# Design review: a minibinder against NapD

The starting design is a helical minibinder of 65 residues: SKERIERLGLIVLYFMDGSLEEMKEAIEELEELIEEVKGKNEEMAEHAKRLLEQYKEIYEEAKNN

Its target is the chaperone NapD from Gammaproteobacteria: MAQEEVHISSLVVHVKPEYLEEVKAQILEMPNTEIPGESPEGKIIVVLETANQGYVTDTIDKINNLEHVLITFLVYHQIEHFDSQSEDDS

Predicted structure:
């Protein structure tokens, strides 16, 4: 059985403001990404759900390598466990 | 949960792009988040407290200059 955990992370992605919509579209093509907010100054909040921490790092690297992305950094990362001691752990 | 992680990200966005007033509002929202999660999610509370300390320092420097 695969481990029953989910990694939920939020990132700030700073882009050249004139390319904001183009970069948003590229990020949303990546699996399990959401964009709850952005600013006209070119900052995008990305939330992602992944099966493990390695995938979080890989996604950050992919985003950081997109054209017009200036910097990407992690705001917060949380691990949640399915069908186990979730109430005791939360 | 996911909603609190989204909220934390939006607070950070407000602070980073904000005027002095928006920075102050972001700090207040971060304080509210800390109160909501302490005793329930100590990892998030500890992280948010560290951000709060940093943000208060930045805000005071910006306010005084």
């Amino acid at each position: 059985m695969a481990q029953e955990e989910v990694h939920i992370s939020s990132l700030v992605v700073h882009v050249k403001p004139e390319y904001l919509e183009e970069v948003k579209a590229q990020i949303l093509e990546m699996p399990n990404t959401e964009i709850p907010g952005e600013s006209p100054e070119g900052k995008i909040i990305v939330v992602l759900e992944t099966a493990n921490q390695g995938y979080v790092t890989d996604t950050i690297d992919k985003i950081n390598n997109l054209e017009h992305v200036l910097i990407t950094f992690l705001v917060y990362h949380q691990i949640e466990h399915f069908d186990s001691q979730s109430e005791d752990d939360s | 949960s996911k909603e609190r992680i989204e909220r934390l990200g939006l607070i950070v966005l407000y602070f980073m792009d904000g005027s002095l007033e928006e920075m102050k509002e972001a700090i207040e929202e971060l304080e509210e988040l800390i109160e909501e999660v302490k005793g329930k999610n100590e990892e998030m509370a500890e992280h948010a407290k560290r951000l709060l300390e940093q943000y208060k320092e930045i805000y005071e420097e910006a306010k005084n200059n």

Every structure and binding effect described here is a computational prediction, not a measurement. NapD residues are marked "target", and all others belong to the binder.

Helix 1 lies across the target's strands. I5 rests against target I8, S10, Y76 and Q78, while L8 and V12 meet target V75, L13 covers target I45, and M16 reaches target F73. K2 forms salt bridges with target E34 and E49, as D17 does with target K43. From helix 3, M44 and H47 contact target Y76, and the loop residue N41 hydrogen-bonds to target Q78. Each step modifies the incumbent, the best design so far.

1. Flag on K2→L, L8→I and N41→H: predicted affinity loss. Leucine cannot keep the salt bridges to target E34 and E49, and I8 retains target V75 but loses target Y76. New hydrogen bonds from H41 and R4 to the backbone of target S90 apparently do not compensate.

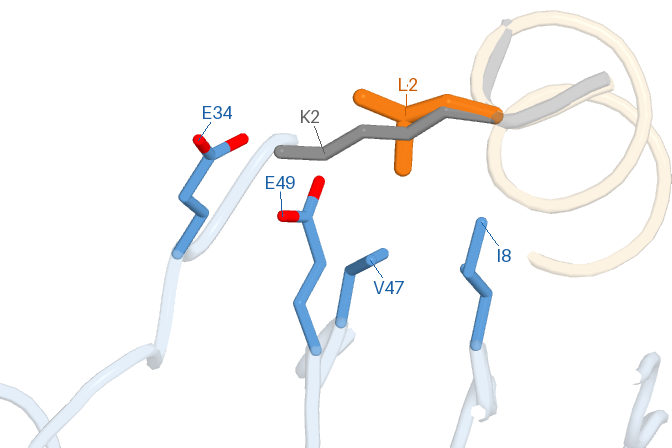
K2→L beside target I8, E34, V47 and E49, with the old side chain gray, the new one orange and target residues blue. Each close-up shows one of several predicted models, with close polar atoms joined by dashes; some don't hold up in repeat predictions, and the text doesn't count them.

2. Basically, L8→A with I58→M pushes predicted binding sharply downward. The variant cannot be placed reliably, so its contacts are unknown. L8 had covered target V75 and Y76 while I58 had no stable contact, making the shortened leucine the likelier cause.

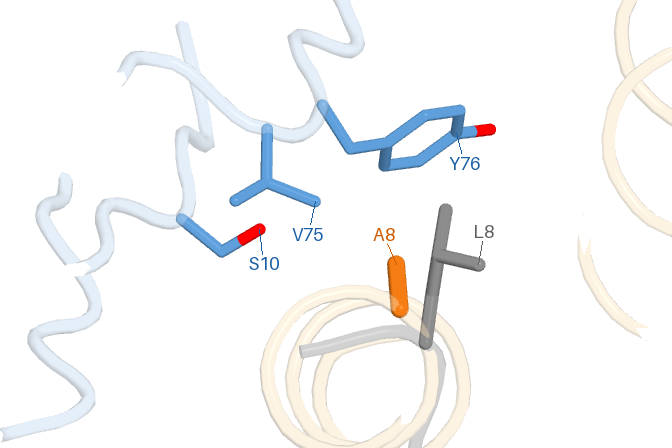
L8→A near target S10, V75 and Y76.

3. If I5→V and E43→R are made, binding is predicted to be better. The smaller valine keeps isoleucine's partners and adds target S9. R43 grazes target Y76, as glutamate did, and now also target H77. A snugger fit or a charge better suited to this acidic target could be responsible. Both substitutions enter the incumbent.

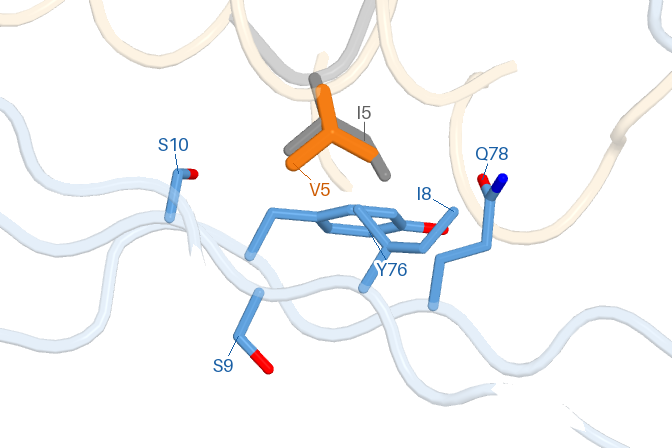
I5→V among target I8, S9, S10, Y76 and Q78.

4. The M44→F and R50→G pair hurts modelled binding. F44 preserves the packing and backbone hydrogen bond with target Y76, but V5 loses target S9 and N41 its bond to target Q78. Position 50 has no lasting contact either way. The rigid ring may displace neighbors, or glycine may weaken helix 3.

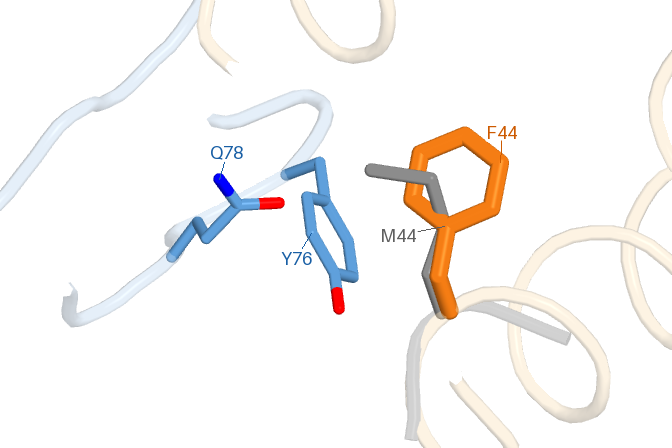
M44→F beside target Y76 and Q78.

5. For L8→F with V12→A, predicted binding is lower. F8 keeps target Y76 but leaves target V75, which A12 still touches, and N41 loses its bond to target Q78. Redistributing bulk this way probably fits the hydrophobic patch less well.

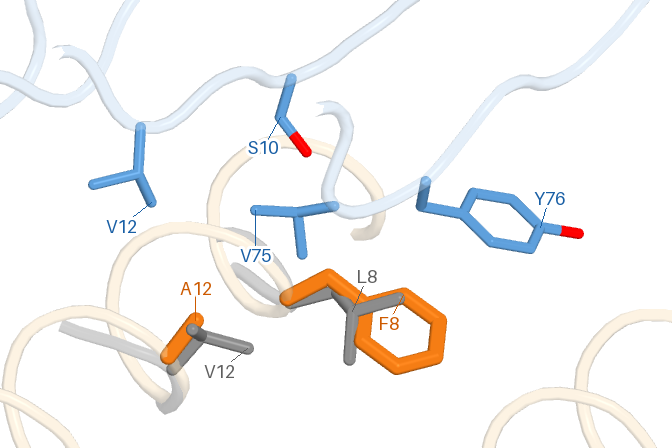
L8→F and V12→A near target S10, V12, V75 and Y76.

6. Flag on K2→R, F15→L and K56→R: predicted affinity gain. R2 keeps the salt bridges to target E34 and E49 and the contact with target I8, though not target V47. V5 gains a backbone hydrogen bond to target S10. Positions 15 and 56 have no regular target partner before or after. Arginine's broad charged group may suit the acidic pair, but its contribution is not isolated. All three substitutions carry forward.

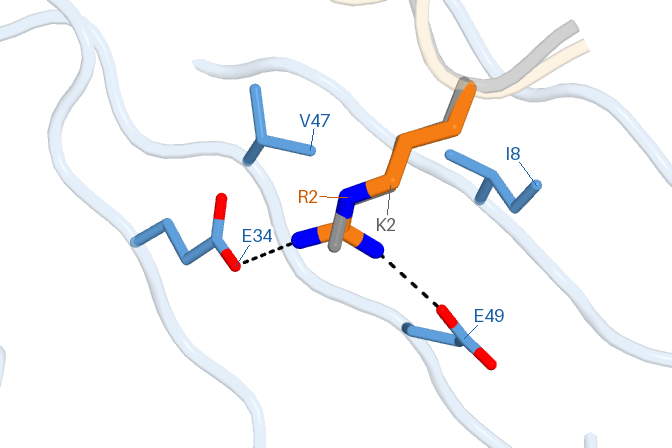
K2→R beside target I8, E34, V47 and E49.

7. Basically, V12→D with N41→W pushes computed binding downward. D12 only brushes target V75, where valine had packed, and W41 trades a hydrogen bond to target Q78 for a glancing contact. V5 changes partners and loses its bond to target S10. A carboxylate probably suits the nonpolar patch poorly.

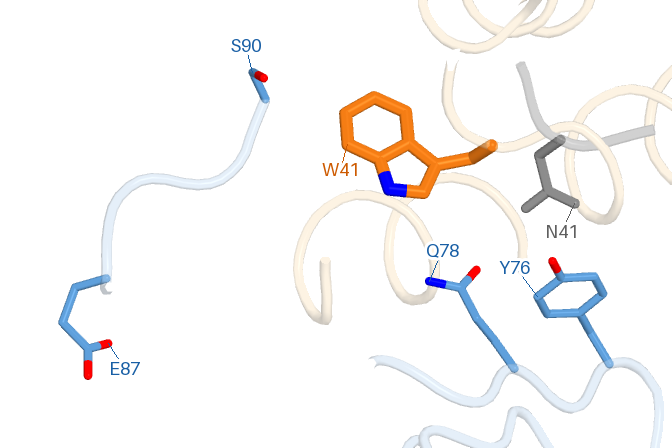
N41→W near target Y76, Q78, E87 and S90.

8. If R4→L, L8→V and N41→Y are made, binding is expected to be poorer. The incumbent's R4 forms salt bridges with target D88 and D89, which leucine forfeits. The shorter V8 hardly reaches target Y76, Y41 loses the bond to target Q78, and R43 lets go of target Y76. Any of these losses could contribute.

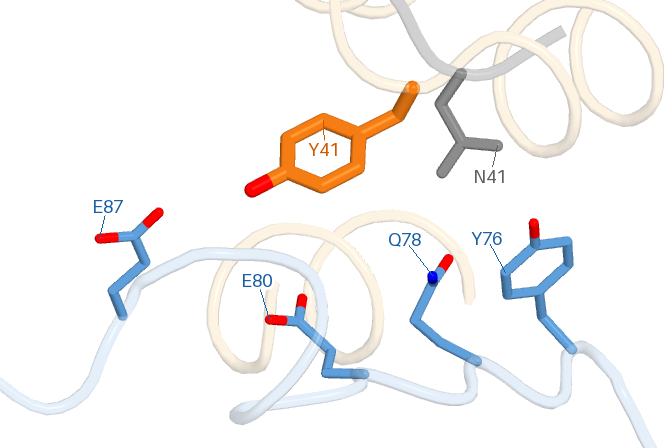
N41→Y near target Y76, Q78, E80 and E87.

9. The G9→Q and D17→N pair badly hurts predicted binding, and no dependable pose emerges. G9 had sat close to target S10, I45 and V75, where glutamine may not fit. Asparagine also lacks the charge that paired D17 with target K43.

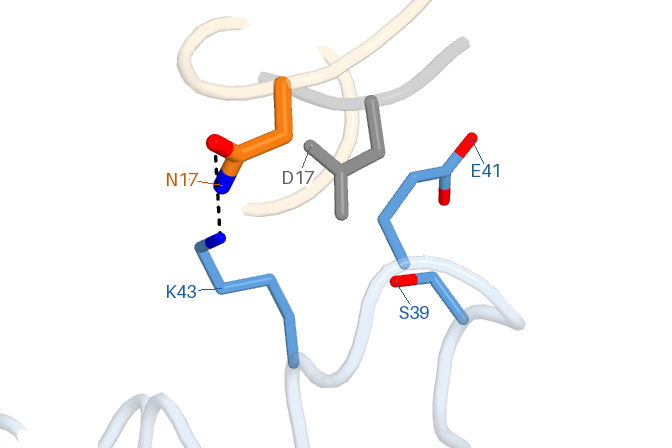
D17→N beside target S39, E41 and K43.

10. For S1→N with R4→K, modelled binding is lower. N1 still hydrogen-bonds to target E80 but packs against target Q78 and E80 instead of target D88. K4 loses the salt bridges to target D88 and D89, suggesting that arginine's reach and shape matter beyond its charge.

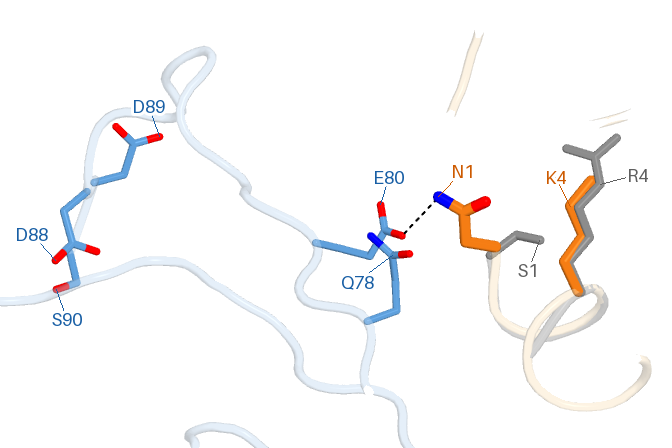
S1→N and R4→K near target Q78, E80, D88 and D89.

11. Flag on S1→N, V5→E and G9→A: large predicted affinity loss. N1 bonds to target Q78 and E80, E5 makes side-chain hydrogen bonds to target S10 and Q78, and A9 presses against target I45. Meanwhile R2 loses target I8, and N41 its bond to target Q78. Burying a charge or crowding position 9 may outweigh the new bonds.

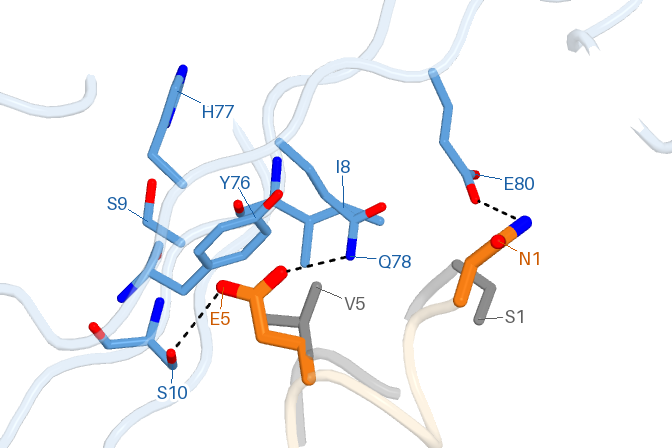
V5→E and S1→N near target I8, S10, Y76, Q78 and E80.

12. Basically, S1→R, V5→T and K40→Y push predicted binding far downward. R1 loses the backbone bond to target E80 and the contact with target D88. T5 keeps valine's partners except target Q78, and Y40 gives up a faint contact with target D89. A loosened N-terminus or added polarity at position 5 could explain the drop.

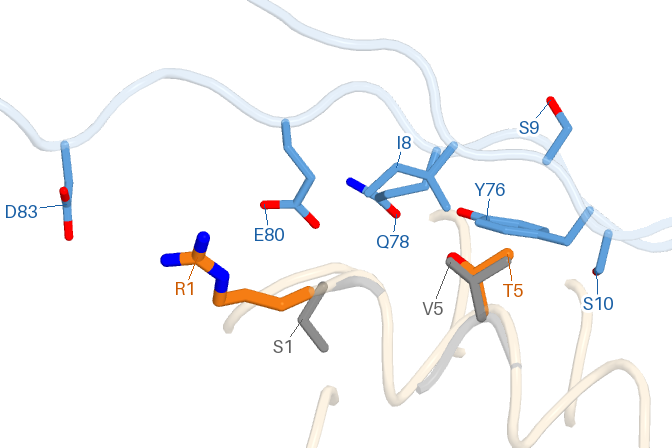
V5→T and S1→R near target I8, S9, S10, Q78 and E80.

13. If L8→R and G9→K are made, binding is expected to be much poorer. The variant has no trustworthy placement. Long, charged side chains replace a leucine resting on target Y76 and a glycine facing target I45 and V75, probably crowding a largely nonpolar surface.

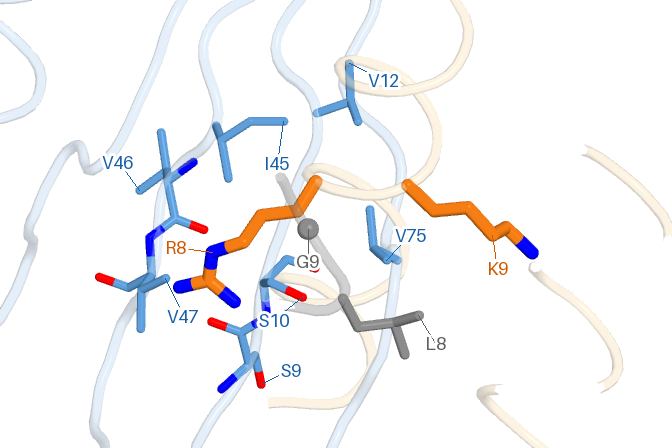
L8→R and G9→K, laid onto the incumbent's pose, near target S10, I45, V47 and V75.

14. The R4→Q, G9→P and K40→V combination greatly hurts computed binding. Q4 loses the salt bridges to target D88 and D89, and V40 no longer grazes the latter. P9 packs against target S10 and I45, while V5 loses its bond to target S10. Proline may also distort helix 1.

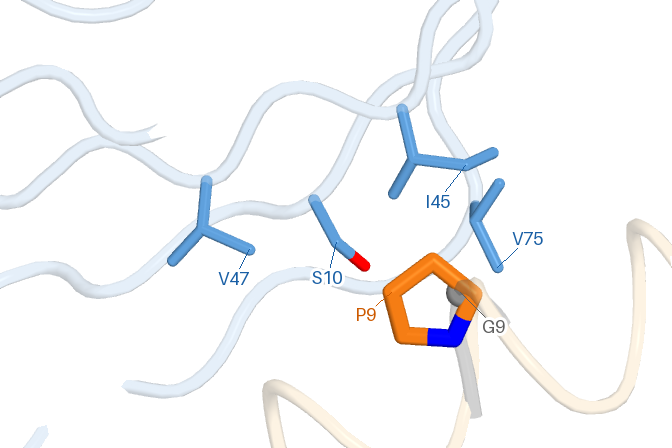
G9→P facing target S10, I45, V47 and V75.

15. For L13→A with M16→E, predicted binding is much lower. A13 touches target V12 and I45 but no longer target E38 or K43. E16 keeps target F73 and loses target K43, despite their opposite charges. L10 also leaves target P36, and D17 leaves target S39, suggesting that the larger hydrophobic side chains help seat the helix against this loop.

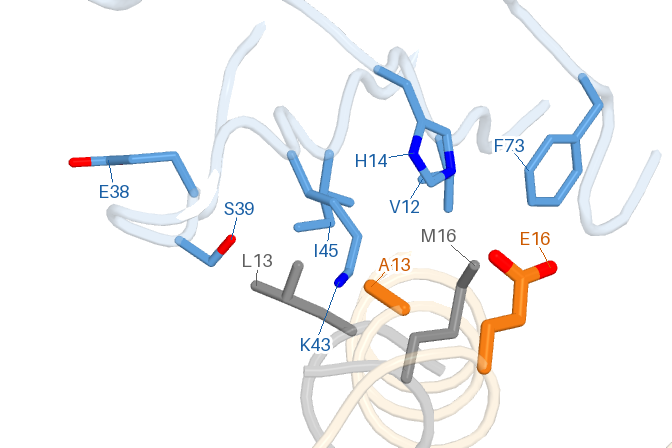
L13→A and M16→E near target V12, E38, K43, I45 and F73.

16. Flag on N41→H and H47→V: little predicted change in affinity. H41 loses the bond to target Q78, and V47 loses the bond to the backbone of target V75 while staying against target Y76. These bonds may be dispensable, or offset by L8 regaining target V75. The incumbent stays.

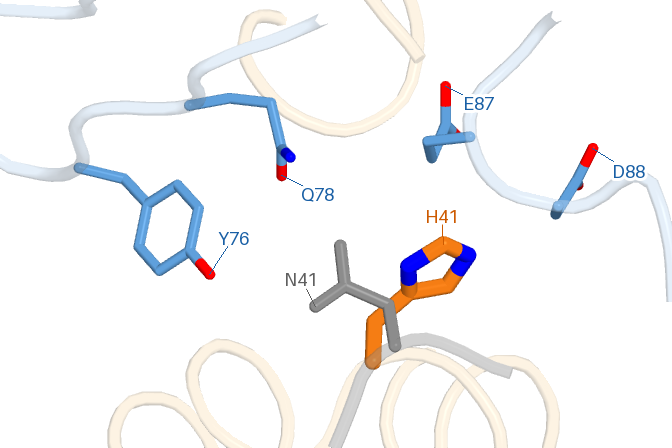
N41→H near target Y76, Q78, E87 and D88.

The best design comes from step 6 and is predicted to bind far better than the start. It carries K2→R, I5→V, F15→L, E43→R and K56→R: SRERVERLGLIVLYLMDGSLEEMKEAIEELEELIEEVKGKNERMAEHAKRLLEQYREIYEEAKNN

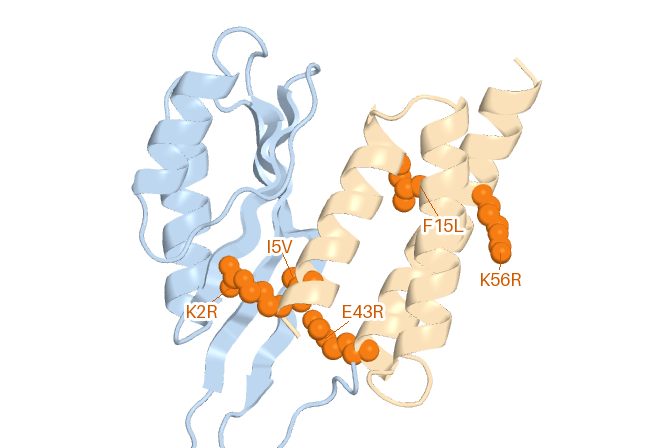
The final complex, with the target pale blue, the binder pale orange and the substituted side chains as orange spheres.

The predictions favor a closely seated helix with a nonpolar face: compact V5 against target I8, S9 and S10, L8 on target Y76, V12 on target V75, and the larger L13 and M16 over target K43, I45 and F73. Glycine appears preferred at position 9, since every variant replacing it fares far worse. Around that face, they favor R2 for target E34 and E49, R4 for target D88 and D89, S1 beside target E80, and acidic D17 for target K43. R43, M44 and H47 gather around target Y76, while the hydrogen bonds from positions 41 and 47 look negotiable.

The predictions argue against charge or lost bulk on the nonpolar face, crowding at position 9, and removal of the flanking salt bridges. Because every step combines substitutions, these preferences for individual positions remain inferences.